# Designing a nanobody against the RCK domain of RB4869

The target is the RCK C-terminal domain of RB4869, an uncharacterized transporter from Rhodopirellula baltica.

Target sequence: GQSSAEIAESNSIGRRVVRIANPVVSGKRPSDIVAFADSPCQMSRVQREGRWRPTPPDYQFEIGDDVMLVGGASEIRRVSETLGE

Starting nanobody, numbered sequentially along the chain: QVQLQESGGGLVQAGGSLRLSCAASGSTDNIILVGWYRQAPGKLRELVAAINSSGRTYYADSVKGRFTISRDNAKNTVYLQMNSLKAEDTAVYYCNALQDRPTGGIKYWGQGTQVTVSS

All structures and binding outcomes here are computed predictions, not laboratory measurements.

## CDR3 and its surroundings

Q: Do D to Y at position 100 and R to D at position 101 improve predicted binding over the incumbent, the best design so far?

A: No, it worsens. In the incumbent's CDR3, D100 forms a salt bridge with target R19, and the backbone of R101 hydrogen-bonds to the same residue. The candidate has no reliable placement. Tyrosine cannot supply that negative charge, a plausible cause, though neither swap is tested alone.

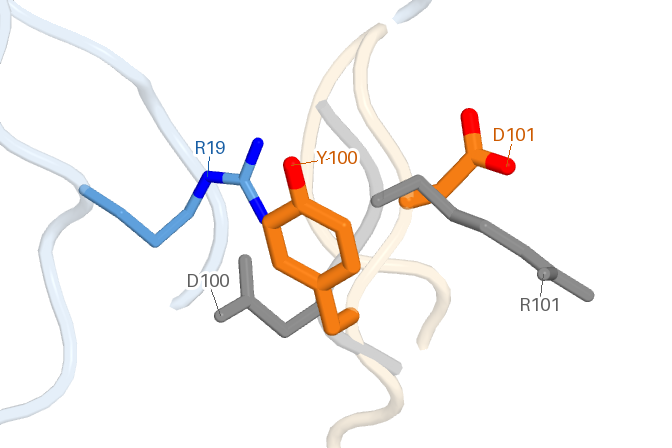
D to Y at position 100 and R to D at position 101 near target R19, with old side chains gray, new ones orange and target residues blue. Each close-up shows one of several predicted models, with close polar atoms joined by dashes; the text counts only contacts that most of the models share.

Q: True or false: P to G at position 102 costs predicted binding.

A: True. Binder P102 only grazes target R19, yet with glycine the model finds no dependable pose. Proline's rigid ring may hold CDR3 in shape.

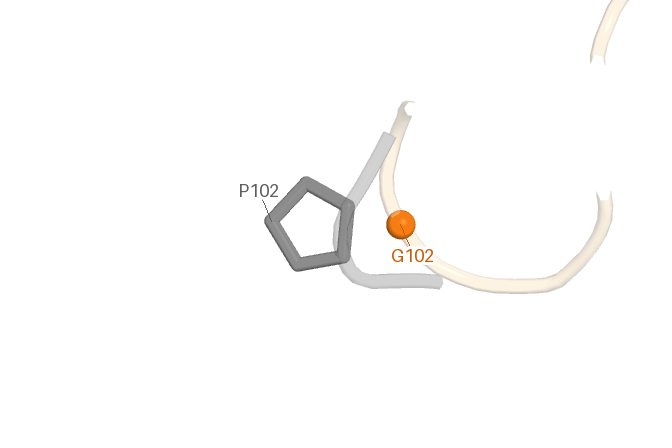
P to G at position 102, with no target residue close enough to draw.

Q: Does I to L at position 32 leave predicted binding intact?

A: No, it impairs it. I32, in CDR1, just brushes target A21, and the candidate's placement is uncertain. So faint a contact does not explain the loss.

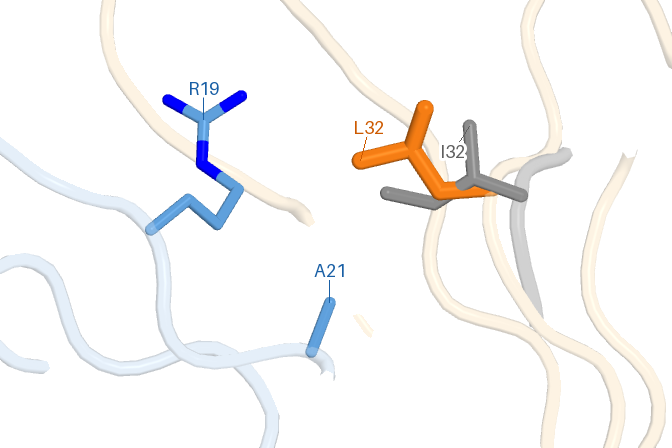
I to L at position 32, near target R19 and A21.

Q: I am considering Y to R at position 58, R to Y at position 101 and G to D at position 105. Is predicted binding better or worse?

A: Far worse, with no trustworthy pose. Binder Y58 rests on target P23 and V24, while G105 lies lightly against target R19, G64 and D66. An aspartate might be repelled by D66, but the three swaps cannot be separated.

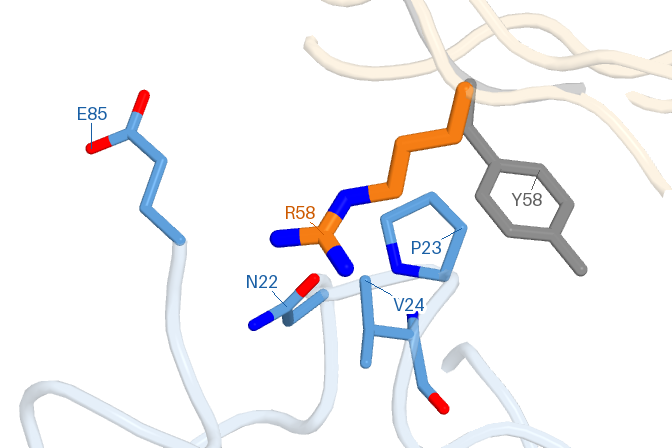
Y to R at position 58, overlaid on the earlier pose near target N22, P23 and V24.

Q: Do A to T at position 50, T to V at position 103 and G to P at position 105 improve or spoil predicted binding?

A: They spoil it badly, leaving the docking unresolved. Binder A50 sits against target P23, and T103 skims target R19 and Q47. Threonine may crowd P23, or proline may force an unsuitable bend on CDR3.

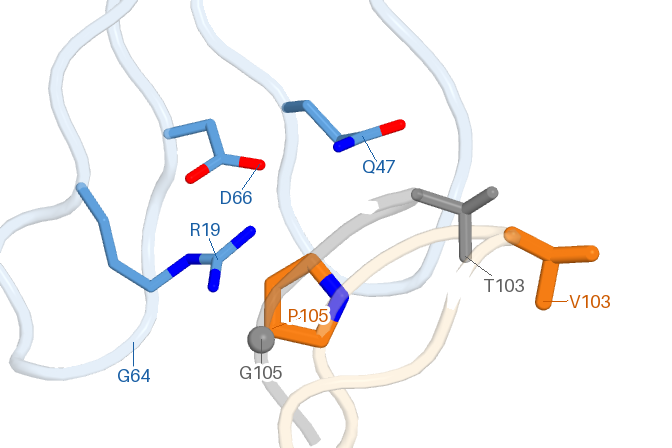
G to P at position 105 and T to V at position 103, near target R19, Q47, G64 and D66.

Q: Going by the prediction, would I regret ordering I to F at position 32 with R to Y at position 101?

A: Probably; binding falls sharply and no convincing pose emerges. Both swaps put bulky rings near the target strand and loop carrying R19 and A21, so crowding is one possible cause.

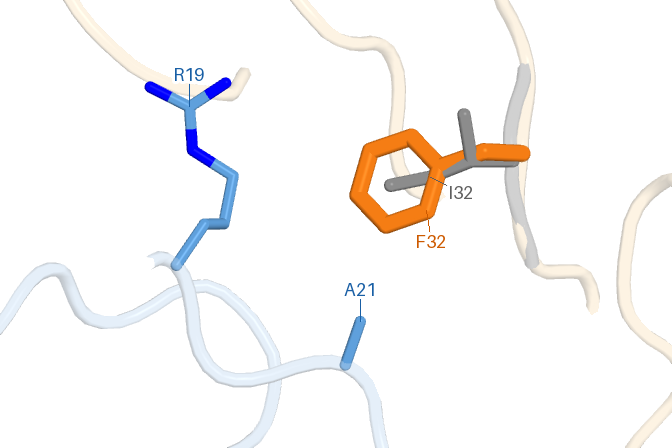
I to F at position 32, overlaid on the earlier pose near target R19 and A21.

## CDR1, CDR2 and the target's P23 and E85

Q: Does S to R at position 53 leave predicted binding better or worse?

A: Far better, and this candidate becomes the incumbent. S53, in CDR2, has no consistent target contact. Arginine, long and positive, lies against target E85 and forms a salt bridge with it, while binder I32 also comes to rest on E85. This lone swap earns the credit, probably through that charge pairing.

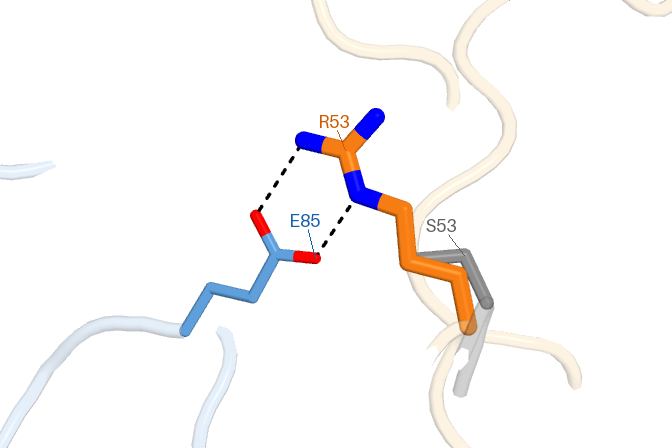
S to R at position 53, beside target E85.

Q: True or false: I to K at position 32, L to Y at position 33 and R to K at position 53 together cost predicted binding.

A: True, heavily, and the pose becomes unreliable. In the incumbent, I32 and R53 meet target E85, while L33 covers target P23 and I63. Lysine keeps the charge at 53 but lacks arginine's broad hydrogen-bonding head; any of the swaps could be responsible.

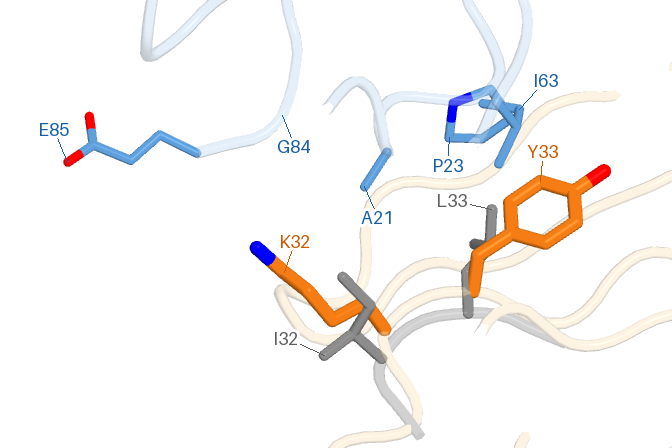
L to Y at position 33 and I to K at position 32, near target A21, P23, I63 and E85.

Q: Does predicted binding survive L to Y at position 33, T to L at position 57 and Y to K at position 58?

A: Yes, it improves, and all three swaps enter the incumbent. Binder Y33 keeps leucine's contacts with target P23 and I63, hydrophobic partners that suit a ring. L57 lightly touches target P23 and V24, where threonine made no steady contact. K58 retains P23 but gives up V24.

Elsewhere, binder I32 settles on target A21, and N52 hydrogen-bonds to A21's backbone and leans on P23. Binder L47 leaves P23, and L98 leaves A21. The gain belongs to the combination, though Y33 is evidently acceptable in this setting.

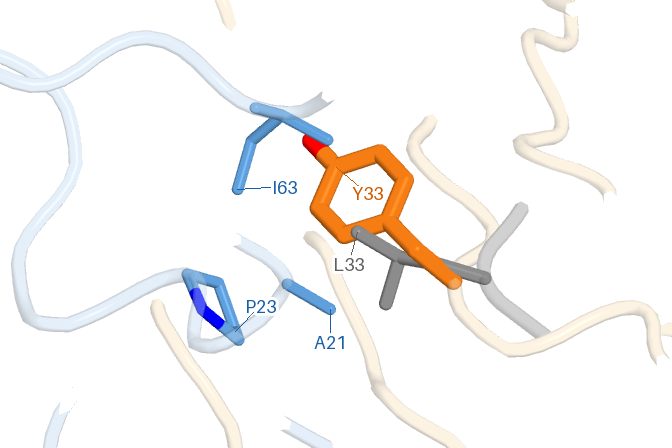
L to Y at position 33, beside target A21, P23 and I63.

Q: I might order I to L at position 32 with S to H at position 54. Is predicted binding better or worse?

A: Far worse, with no settled placement. Binder I32 lies against target A21 and E85, and S54 hydrogen-bonds to E85's backbone. Histidine's ring may fit poorly there, but the leucine swap has also lost on its own.

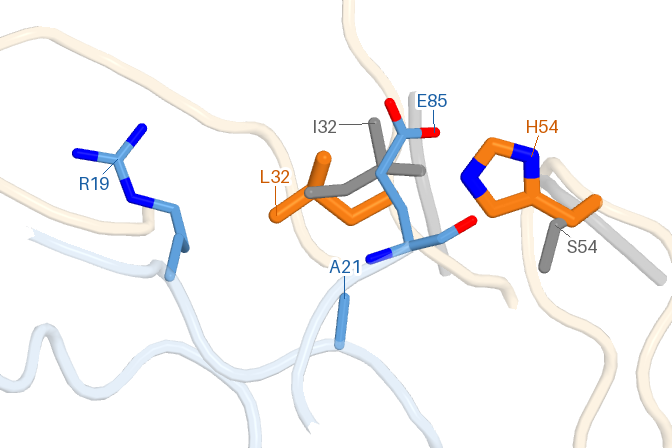
I to L at position 32 and S to H at position 54, overlaid on the earlier pose near target A21 and E85.

Q: Do R to E at position 53, K to V at position 58 and L to Y at position 98 help or harm predicted binding?

A: They harm it greatly, and no credible pose remains. Glutamate would face target E85 with a like charge, a likely contributor. The other swaps alter binder K58, on target P23, and L98, on target I63 and G64.

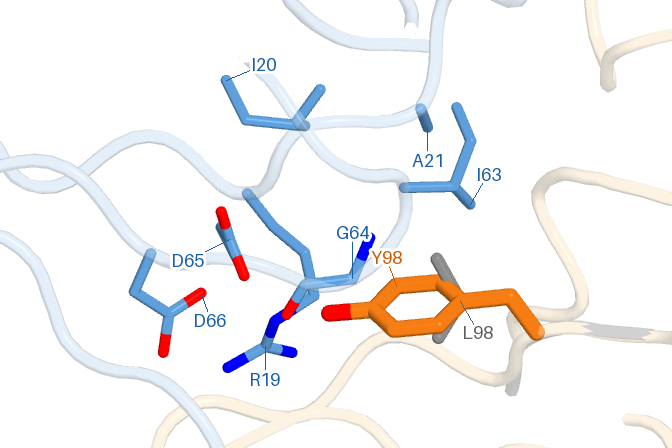
L to Y at position 98, overlaid on the earlier pose near target A21, I63 and G64.

Q: Would the prediction make me regret Y to L at position 33 with K to F at position 58?

A: Probably; binding drops steeply. The pose shifts, with binder L33 keeping target P23 but losing I63, and F58 spreading over target N22, P23 and V24. Binder L47 and L98 regain P23 and A21, and G105 forms a backbone hydrogen bond with target G64. However, binder I32 and N52 lose their hold on A21, and A50 leaves P23. The new contacts apparently cannot replace the old seating.

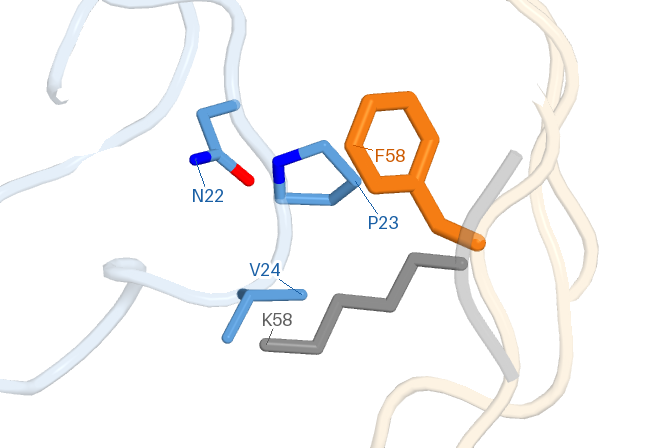
K to F at position 58 near target N22, P23 and V24, with the old binder overlaid on the new pose.

Q: Do R to K at position 56 and L to I at position 57 leave predicted binding better or worse?

A: Neither; it looks about equal, so the incumbent stays. Binder K56 still lies against target N22 but loses arginine's hydrogen bond to the backbone of target E81. I57 grazes P23 and V24 as leucine does. That hydrogen bond seems dispensable here.

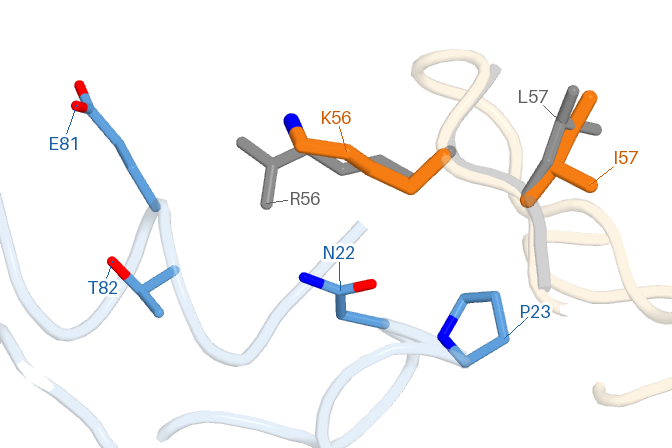
R to K at position 56 and L to I at position 57, near target N22, P23 and E81.

## Across the three binding loops

Q: True or false: S to R at position 54 with G to Q at position 104 costs predicted binding.

A: False; binding improves, and this candidate becomes the incumbent. Binder R54 trades serine's backbone hydrogen bond for packing against target E85, adding positive charge near that acid. Where G104 only skims target R19 and D66, glutamine reaches out to hydrogen-bond with the backbone of target G50. The backbone of binder T103 also gains a hydrogen bond to target Q47. Either swap, or both, may drive the gain.

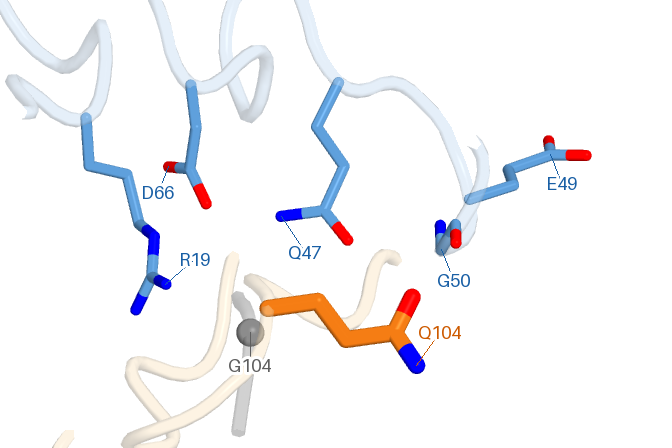
G to Q at position 104, near target R19, Q47, G50 and D66.

Q: Is predicted binding intact after Y to W at position 33, R to A at position 53 and R to K at position 101?

A: No, it is severely impaired, and the placement is doubtful. Alanine cannot form the salt bridge to target E85, and tryptophan may be too large against target P23 and I63. Lysine could in principle keep the backbone bond to R19.

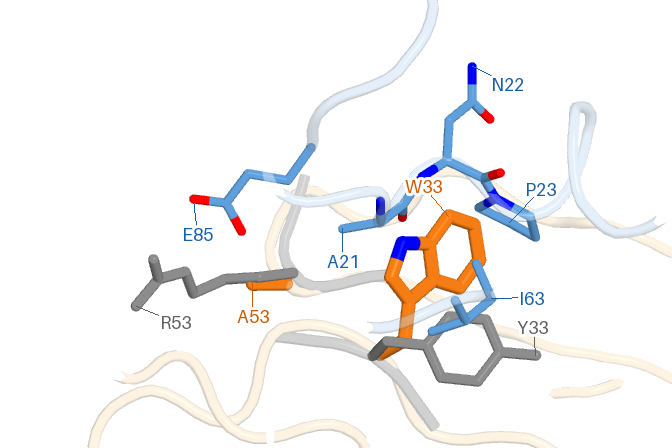
Y to W at position 33 and R to A at position 53, overlaid on the earlier pose near target P23, I63 and E85.

Q: Suppose I order I to L at position 32, R to A at position 101 and T to E at position 103. Is predicted binding better or worse?

A: About the same, so the incumbent holds. Binder L32 keeps target A21 but loses E85. A101 and E103 preserve the hydrogen bonds to target R19 and Q47, which come from the binder's backbone and need no particular side chain. The contacts do not explain why leucine at 32 is tolerated here but not earlier.

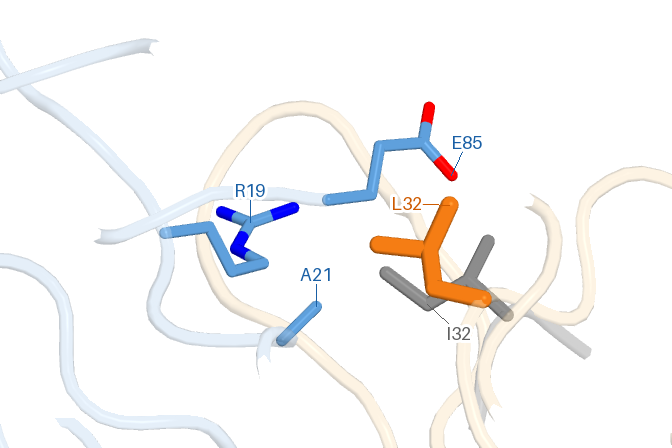
I to L at position 32, near target R19, A21 and E85.

Q: Do Y to F at position 33, L to W at position 98 and R to M at position 101 improve or spoil predicted binding?

A: They spoil it considerably, leaving no reliable pose. Phenylalanine removes the hydroxyl of binder Y33, and tryptophan may overfill L98's place against target I63 and G64. Since alanine is tolerated at 101, losing that arginine is a less likely explanation.

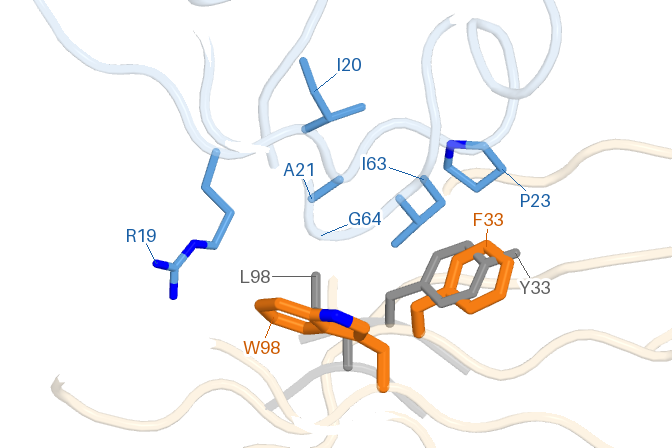
L to W at position 98 and Y to F at position 33, near target P23, I63 and G64.

## What this target wants from a binder

The best design is the last incumbent, carrying Y33, R53, R54, L57, K58 and Q104. It is predicted to bind far better than the start, with a confidently modelled interface.

Final sequence: QVQLQESGGGLVQAGGSLRLSCAASGSTDNIIYVGWYRQAPGKLRELVAAINRRGRLKYADSVKGRFTISRDNAKNTVYLQMNSLKAEDTAVYYCNALQDRPTQGIKYWGQGTQVTVSS

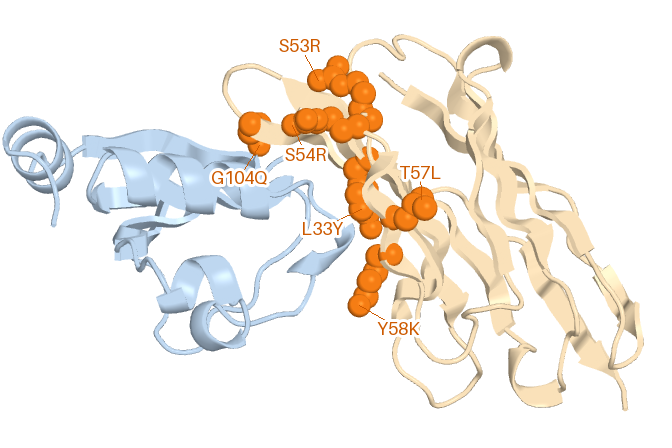
The final complex, with the target pale blue, the binder pale orange and side chains that differ from the start as orange spheres.

The predictions most clearly favor arginine at binder position 53, paired with target E85, with R54 alongside. Around target A21, P23 and I63, they favor I32, the Y33 ring, a small A50, a hydrogen-bonding N52 and K58, though Y33 and K58 gain only as part of a group.

In CDR3, they favor keeping L98 on target I63 and G64, a rigid P102, and the salt bridges from D100 to target R19 and from K107, which is never varied, to target E62. A polar Q104 reaches target G50. Positions 101 and 103 bind through their backbones and, like 56 and 57, accept some change.

The predictions discourage glycine at 102. They also disfavor candidates that lose arginine at 53, put aromatic rings at 98 or 101, or replace G105, although those swaps appear only in combinations.